Substitutions in a minibinder directed at a Xanthomonadales acyl-CoA thioesterase

The target is an acyl-CoA thioesterase from Xanthomonadales, or one domain of it. The site is a face of β-strands with two adjoining loops.

Target sequence: MNDATPAHCYRMELSPRWGDLDAMNHVNNATYLRYLEEARIQWLNDQDTAWFDADNAPVLASATVNYRMPIEYPSRIAIELFALRIGTSSLTIGHRILDAGNGALHGDGHVVVVWIDRGSGKSSPLPEGIRRAAEKIARAE

Starting binder, 78 residues: GMSEEEIYSELERLLKAMKSGEVTDERMNAFENIFDVIYEARKAGLSAEQKAKLAQLMLENPGDNPFVIFYLLEQLLQ

Predicted structure:
């Protein structure tokens, strides 16, 4: 369900810092991953539910980033996150990195996050509140 | 429980599926299932030689996040 809340994204904006740049006035490729991580953490923290506890915690199992156009300084970027797949124990979270003003695509891709039972090391079901949160940003329809 | 041969075959299948790069059910399920296969391997009472074979298979297939593979190796070799 979620027909009354259209499939959308979670959006975070930020401005690169001078220290993020390489000698070409481009945000270093590794920094894209730091921006994406910050967006995921903010998304999780914005939910009215815990995303980990003493028994269960998420791990990042895979990350894919396609570098489309360089991000230059100064600029304002927007990171959009959306759920591509909601599994039993995992989320596949798609992302886009955009210029916040004109929408130019700087990067895209996805990550896979798996929830793990800390005691056994087995995968564990998504926390129910997290499943509902992912459904709000699903790319359904 | 799973036999050593079943564990090896399943681990090999999951490692291959994880390599694809596309968002498919098979690949995404593999990221979940690999943790469970390593749990089964821990419970199976495998010899050091059998665990070494599994470890070699995993090291030969580190995928795009080798820290997950190292985490799983640590679980296997306990």
């Amino acid at each position: 369900m979620n027909d009354a809340t259209p499939a959308h994204c979670y959006r975070m904006e930020l401005s690169p810092r001078w220290g993020d740049l390489d000698a070409m006035n481009h945000v270093n490729n590794a920094t894209y991953l730091r921006y994406l991580e910050e967006a995921r953490i903010q998304w999780l923290n914005d939910q009215d539910t815990a995303w980990f506890d003493a028994d269960n915690a998420p791990v990042l199992a895979s990350a894919t980033v396609n570098y489309r156009m360089p991000i230059e300084y100064p600029s304002r970027i927007a990171i959009e996150l959306f759920a591509l797949r909601i599994g039993t124990s995992s989320l596949t979270i798609g992302h886009r990195i955009l210029d916040a003003g004109n929408g130019a695509l700087h990067g895209d891709g996805h990550v896979v996050v798996v929830w793990i039972d800390r005691g056994s090391g087995k995968s564990s079901p998504l926390p129910e509140g997290i499943r509902r949160a992912a459904e709000k940003i699903a790319r359904a329809e | 429980g799973m036999s050593e041969e079943e564990i090896y075959s399943e681990l090999e299948r999951l490692l291959k599926a994880m390599k694809s790069g596309e968002v498919t059910d098979e690949r995404m399920n593999a990221f979940e299932n690999i943790f469970d296969v390593i749990y089964e391997a821990r419970k199976a009472g495998l010899s050091a030689e059998q665990k070494a074979k599994l470890a070699q298979l995993m090291l030969e297939n580190p995928g795009d996040n080798p820290f997950v593979i190292f985490y799983l190796l640590e679980q296997l070799l306990q």

The target's strands present Leu60 to Thr64, Arg85, Ser90, Thr92, His110, Val112, Val114 and Ile116, flanked by the Gly87–Ser89 and Gly119–Ser123 loops. The binder lays its second helix across them, with further contacts from its fourth helix and the loop preceding each. All structures and effects described here are computed by a predictive model, not measured, and real binding may differ.

Each mutant is compared with the template, the best design up to that point, and its substitutions are carried forward only if it replaces that template.

The first mutant, Met28Gln/Phe70Asp, is expected to help. In the binder's second helix, Met28 rests against target Arg85, Thr92 and Val112. Glutamine stays beside Arg85 and hydrogen-bonds to the Ser90 and Thr92 hydroxyls and the backbone of Arg85 and Ser90, suggesting that an amide suits this polar patch. Position 70, in the fourth helix, has no lasting target contact in either form, though a contribution cannot be excluded. This mutant becomes the template.

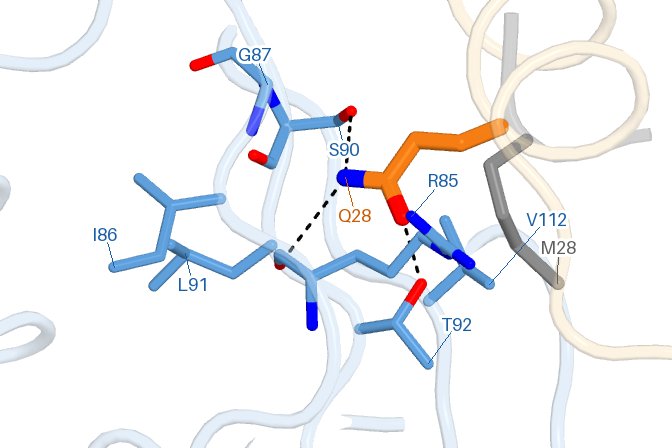
Met28Gln, with the old side chain in gray, the new one in orange and target residues, including Arg85, Ser90 and Thr92, in blue. Each close-up shows one of several predicted models, with close polar atoms joined by dashes; a bond that most other predictions lack is treated as absent in the text.

For Arg27Tyr/Glu32Gln/Asp64Ser, the predicted effect is strongly negative, and the binder can no longer be placed reliably. In the template, binder Arg27 hydrogen-bonds to target Ser62, and the loop residue Asp64 only grazes the target. Glu32, in the second helix, bonds to the backbone of target Thr88, Ser89 and Ser90 and to the Ser90 hydroxyl. Such a run of backbone groups can cradle a carboxylate, so neutralizing it is a plausible cause.

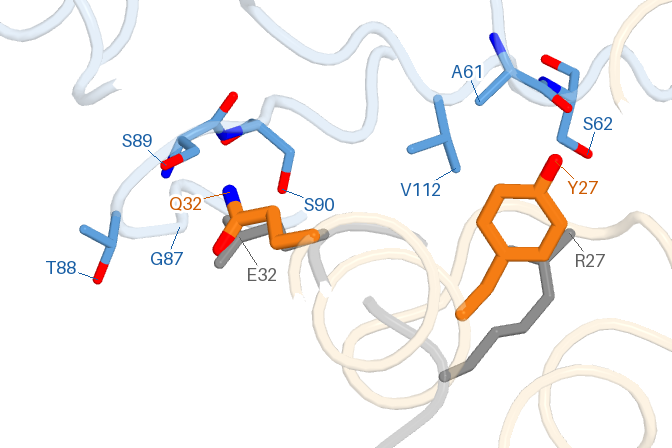
Glu32Gln and Arg27Tyr, overlaid on the template's pose, near target Ser62 and Thr88 to Ser90.

Arg27Val/Gln28Met/Asp64Asn is expected to hurt. Valine loses the arginine's bond to target Ser62, while Asn64 remains peripheral. The restored methionine touches target Val112 again but cannot make glutamine's bonds to Ser90 and Thr92. This fits a preference for the amide, although the loss at position 27 may also count.

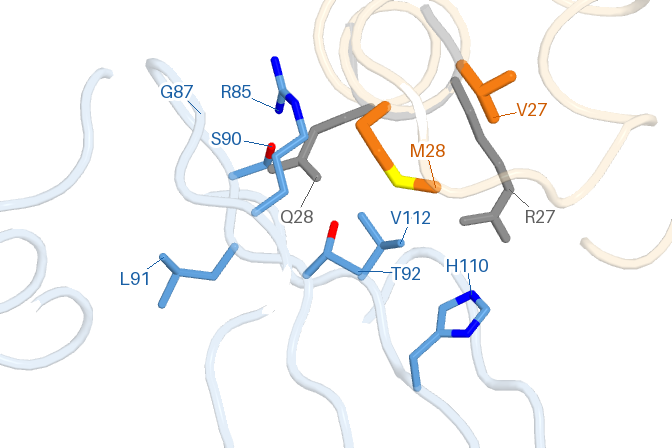
Gln28Met and Arg27Val beside target Arg85, Ser90, Thr92 and His110.

Thr24Glu/Glu32Asp is expected to hurt severely, leaving no dependable model of the complex. Aspartate keeps the charge at binder position 32 but is one carbon shorter and may not reach the target's Thr88–Ser90 backbone. Thr24, just before the second helix, only brushes target Arg85, yet its replacement could share the blame.

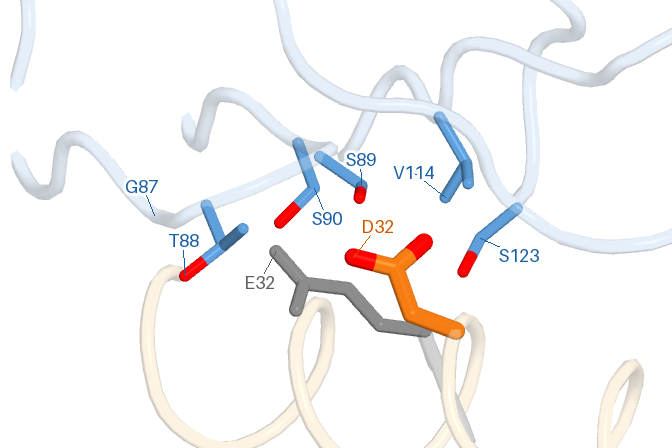
Glu32Asp, superimposed on the template's pose, with target Thr88, Ser89 and Ser90.

The predicted effect of Thr24Val/Arg42His/Gln75Arg is also strongly negative, with the binder's placement uncertain. The original residues lie only lightly against target Arg85, Ser120 and Gly121, respectively, so contacts do not explain the result. One possibility is that the Thr24 hydroxyl stabilizes the start of the binder's second helix, which valine cannot do.

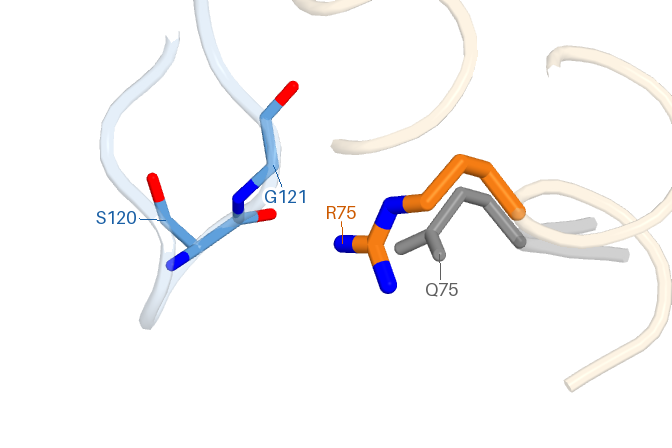
Gln75Arg, laid onto the template's pose, near target Ser120 and Gly121.

Thr24Ser/Pro66Lys/Gln75Arg is expected to help. From the fourth helix, the longer Arg75 donates a hydrogen bond to the backbone of target Ser120. Ser24 retains a hydroxyl and its light contact with target Arg85, while position 66 stays off the interface. Nearby, binder Asp64 gains backbone bonds with target Ser62 and Ala63, perhaps because removing proline frees its loop, although binder Arg27 loses its bond to Ser62. No single substitution can be credited, but Arg75 is evidently tolerated, which points to position 24 or 42 in the preceding mutant. This design becomes the template.

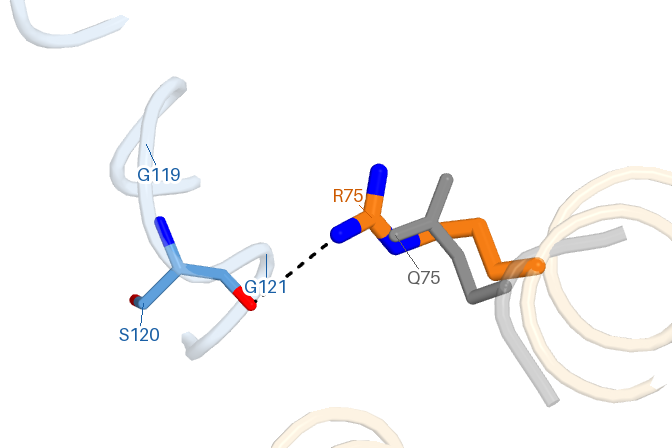
Gln75Arg beside target Gly119, Ser120 and Gly121.

Val23Pro/Gln28Ile/Glu32Ser has a large negative predicted effect and yields no trustworthy pose. Binder Val23 normally leans on target Thr92 and His110 from a loop that proline could distort. Isoleucine lacks glutamine's bonding groups, and serine is probably too short to replace glutamate at the target's Thr88–Ser90 backbone.

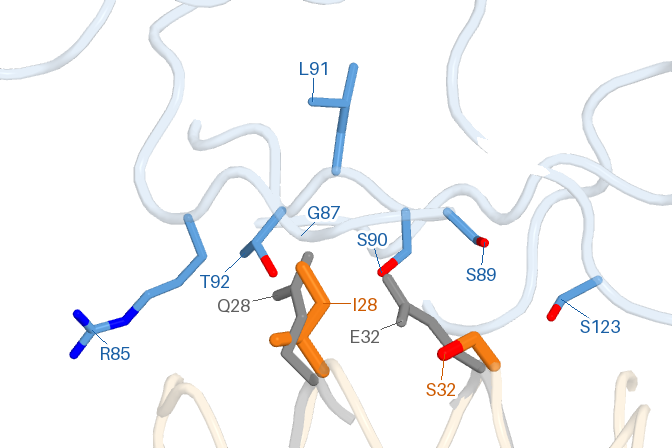
Gln28Ile and Glu32Ser with target Arg85, Ser89, Ser90 and Thr92.

Arg27Val/Gln28Ile/Glu32Ser is likewise expected to hurt greatly, again without a settled pose. Val23 is intact here, and binder Arg27 only skims target Ser62, His110 and Val112 in this template. The shared substitutions at 28 and 32, which remove polar partners of target Ser90, are therefore the likelier cause.

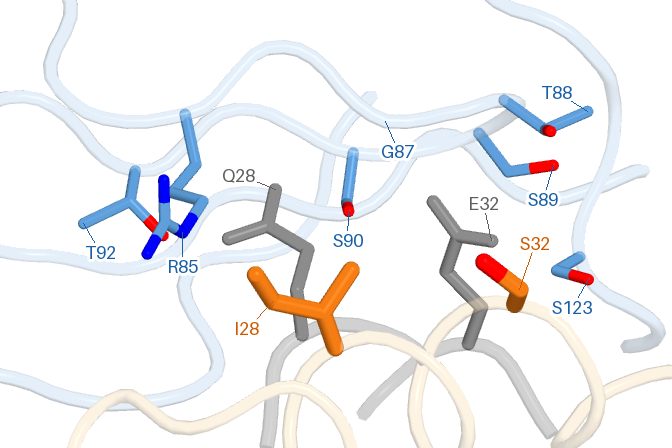
Glu32Ser and Gln28Ile, overlaid on the template's pose, near target Thr88 to Ser90 and Thr92.

With Glu32Tyr/Tyr71Trp/Arg75Ser, the predicted effect is sharply negative and the binding arrangement is unresolved. A bulky, neutral ring seems a poor match for the target loop that holds the carboxylate. The mutant also removes the arginine that reaches target Ser120 and enlarges binder Tyr71, a marginal neighbor of target Ile116.

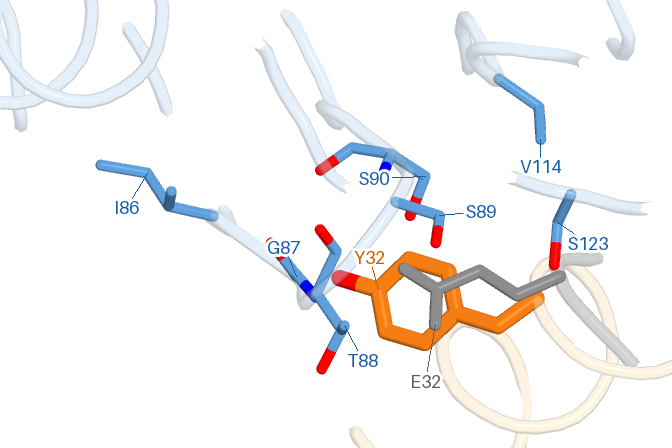
Glu32Tyr, superimposed on the template's pose, with target Gly87 to Ser90 and Ser123.

Arg27Gln/Phe35Leu is expected to hurt badly, and the model cannot position the binder with confidence. Phe35, in the second helix, covers target Val114, Ile116 and Lys122. Because Arg27 makes only glancing contacts, the more likely explanation is that leucine, although hydrophobic, lacks the ring's size and flat shape.

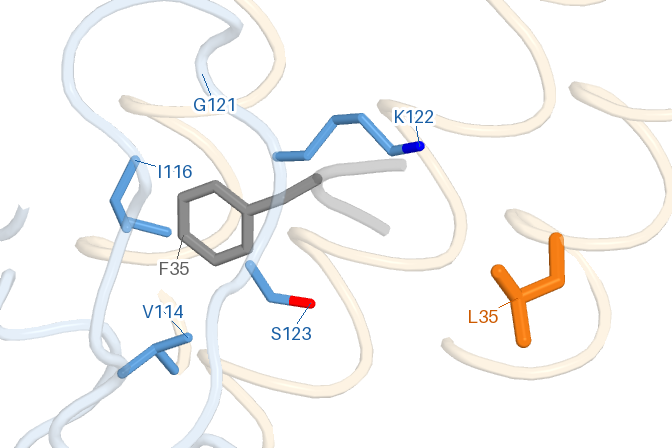
Phe35Leu, laid onto the template's pose, beside target Val114, Ile116 and Lys122.

The predicted effect of Gln28Ser/Asn65Ser is strongly negative. Ser28 still bonds to target Thr92 but loses Ser90 and Arg85. In the binder's loop, Ser65 gives up asparagine's bond to target Ser62, and neighboring Asp64 loses its backbone bonds. New bonds from binder Arg27 and Asp64 to Ser62 apparently do not compensate. Polarity without sufficient reach may be inadequate.

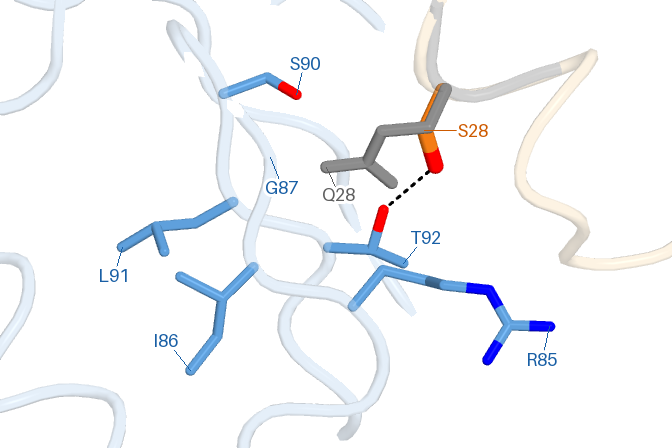
Gln28Ser with target Arg85, Ser90 and Thr92.

Ser24Met/Asp25Glu/Asn65Asp is expected to hurt considerably. Met24 gains contact with target Leu84 and Thr92, but binder Val23 loses Thr92 and His110, suggesting displacement rather than added burial. Glu25 preserves the aspartate's salt bridge to target Arg85. Asp65 loses the bond to target Ser62, as serine did, so an amide may be preferable there.

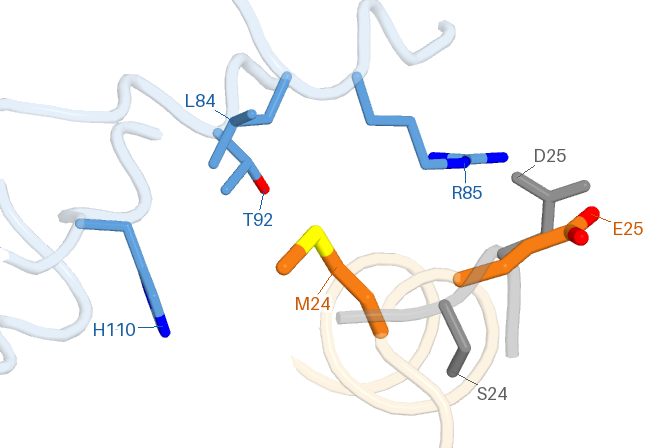
Ser24Met and Asp25Glu near target Leu84, Arg85, Thr92 and His110.

For Gln28Met/Phe67His/Arg75Glu, the predicted effect is negative. Methionine lies along target Arg85 to Gly87 without glutamine's hydrogen bonds. In the fourth helix, Phe67 rests on target Leu60 and Ala63, whereas the smaller, more polar histidine scarcely reaches Leu60. Glu75 loses the bond to target Ser120, and backbone bonds from binder Asp64 and Val68 disappear. Any of these losses could contribute.

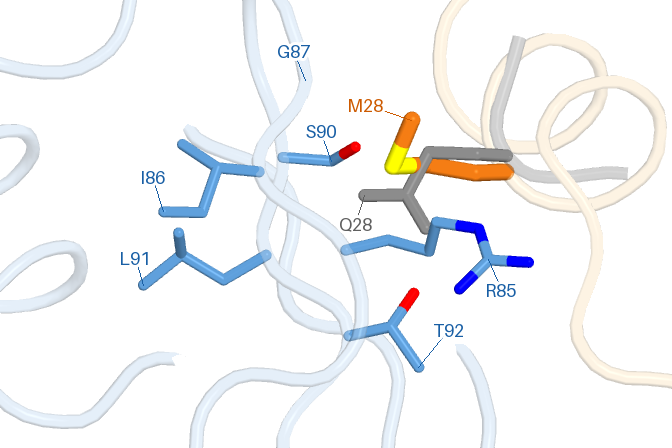
Gln28Met beside target Arg85 to Gly87, Ser90 and Thr92.

Phe31Tyr/Glu32Ala/Tyr39Phe is expected to hurt heavily, and no reliable complex emerges. Alanine removes the carboxylate held by the target's Thr88–Ser90 backbone, the leading suspect. Tyr31 also adds a hydroxyl to a ring seated on target Ala61, Ser62 and Val112, while Phe39 removes one from a ring beside Ser120 and Lys122. Neither aromatic exchange can be judged separately.

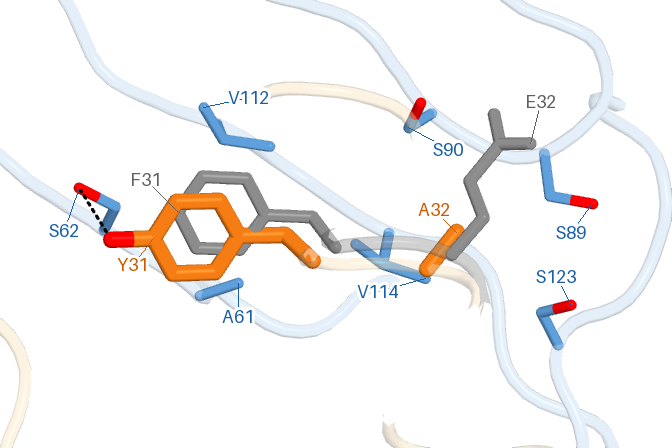
Glu32Ala and Phe31Tyr with target Ala61, Ser62, Ser89, Ser90 and Val112.

Gln28Phe/Phe67Ile has a strongly negative predicted effect. Phe28 spreads over target Arg85, Thr92, His110 and Val112, but forfeits the hydrogen bonds, and binder Val23 loses its hold on Thr92 and His110. Ile67 keeps only faint contact with target Leu60. Extra hydrophobic surface at position 28 apparently cannot offset these losses.

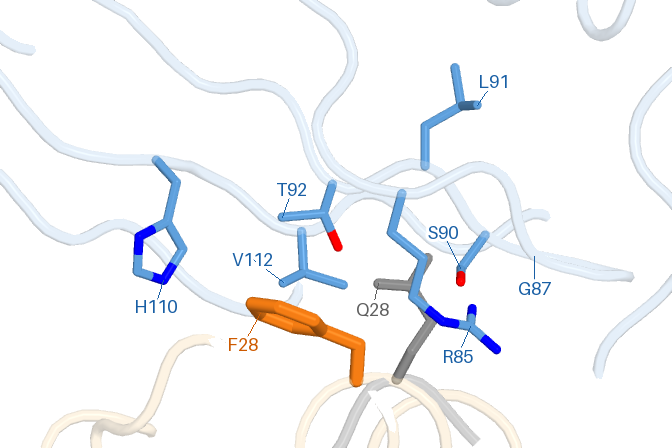
Gln28Phe among target Arg85, Thr92, His110 and Val112.

Phe35Gln/Arg42Met is expected to hurt substantially. Gln35 touches target Ile116, Lys122 and Ser123 but leaves Val114, consistent with a need for a large nonpolar ring. Farther along the second helix, Met42 loses arginine's slight contact with target Ser120. Backbone bonds from binder Glu32 and Asp64 also lapse.

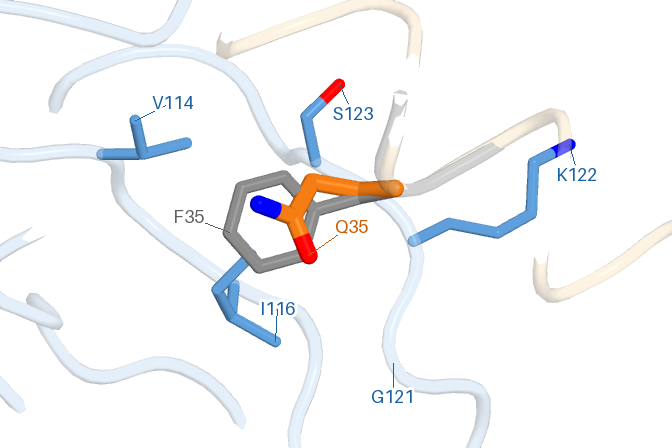
Phe35Gln near target Val114, Ile116, Lys122 and Ser123.

The predicted effect of Phe31Ala/Phe35His is severely negative, with no credible placement of the binder. These positions, a helical turn apart, together cover target Ala61, Val112, Val114 and Ile116. Removing one ring and making the other smaller and polar probably dismantles the hydrophobic center of the interface.

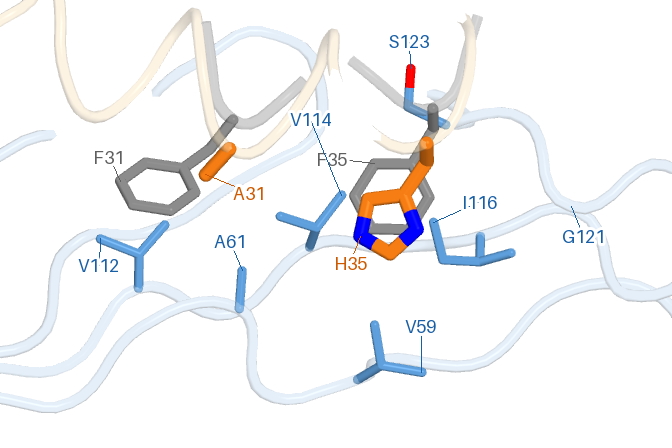
Phe31Ala and Phe35His with target Ala61, Val112, Val114 and Ile116.

Asp36Thr/Arg42Thr/Tyr71Asn is expected to hurt a great deal. None of the new residues maintains target contact. Arg42 and Tyr71 were marginal, but Asp36, in the second helix, lay against target Lys122 and bonded to both the backbone and hydroxyl of Ser123. Losing this carboxylate is the clearest explanation, though binder Asp64 also loses its backbone bonds.

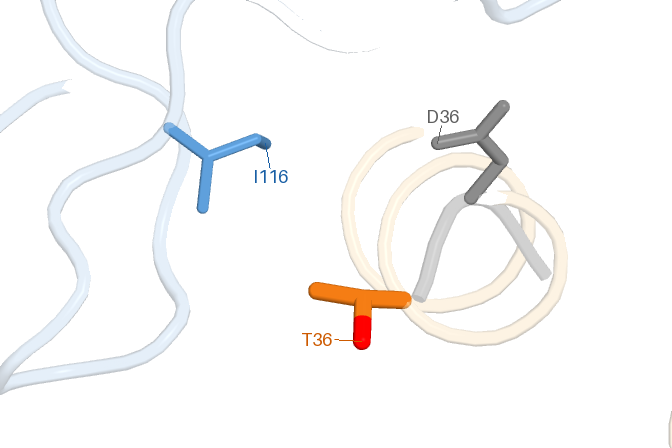
Asp36Thr, with the old binder laid onto the new pose and target Ile116 drawn.

Val23Pro/Gln28Glu has a large negative predicted effect. Pro23 keeps contact with target His110 but loses Thr92. Glu28 retains Arg85 contact and the Thr92 bond, yet loses both the backbone and hydroxyl of target Ser90. Despite its similar shape, glutamate cannot donate hydrogen bonds as glutamine does, which may matter alongside the proline.

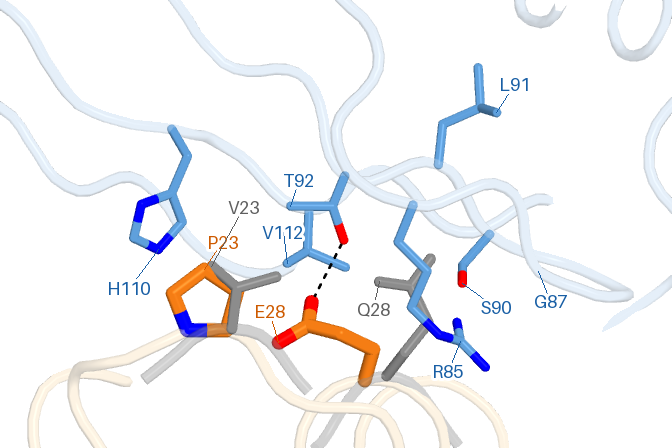
Gln28Glu and Val23Pro beside target Arg85, Ser90, Thr92 and His110.

The best design overall is Thr24Ser/Met28Gln/Pro66Lys/Phe70Asp/Gln75Arg. It is predicted to be far better than the starting binder, and its interface is modelled with confidence.

Final sequence: GMSEEEIYSELERLLKAMKSGEVSDERQNAFENIFDVIYEARKAGLSAEQKAKLAQLMLENPGDNKFVIDYLLERLLQ

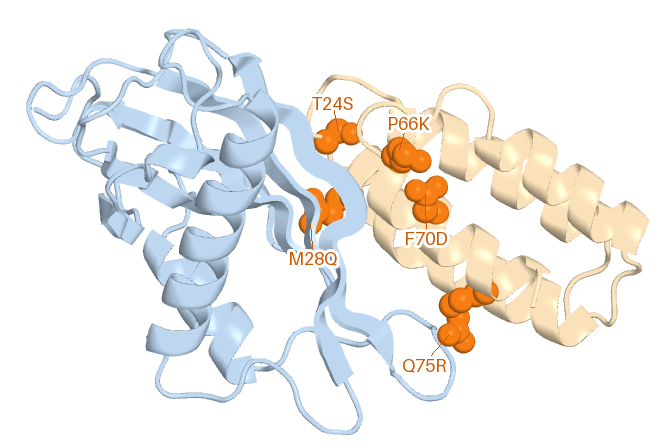
The final complex, with the target in pale blue, the binder in pale orange and side chains that differ from the start as orange spheres.

Since every mutant combines substitutions, individual preferences remain inferences. The predictions favor a binder whose second helix presents an aromatic center between polar anchors. Phe31 and Phe35 cover the target's Ala61, Val112, Val114 and Ile116. Glu32 supplies a long carboxylate for the target's Thr88–Ser90 backbone, and every mutant replacing it loses a reliable pose. Gln28 provides an amide that spans target Ser90 and Thr92, while Asp36 engages Ser123 and Asp25 pairs with Arg85.

At the edges, the predictions favor binder Val23 against target Thr92 and His110, a small hydroxyl-bearing residue at 24, and Tyr39 and Arg75 beside target Ser120. Along the target's Leu60–Thr64 strand, they favor backbone bonding from binder Asp64 and Val68, an amide at 65 and a phenyl ring at 67. The changes to avoid are shortening or neutralizing Glu32, shrinking the central rings or making them polar, removing the Asp36 carboxylate, and exchanging Gln28 for a hydrophobic, shorter or acidic residue.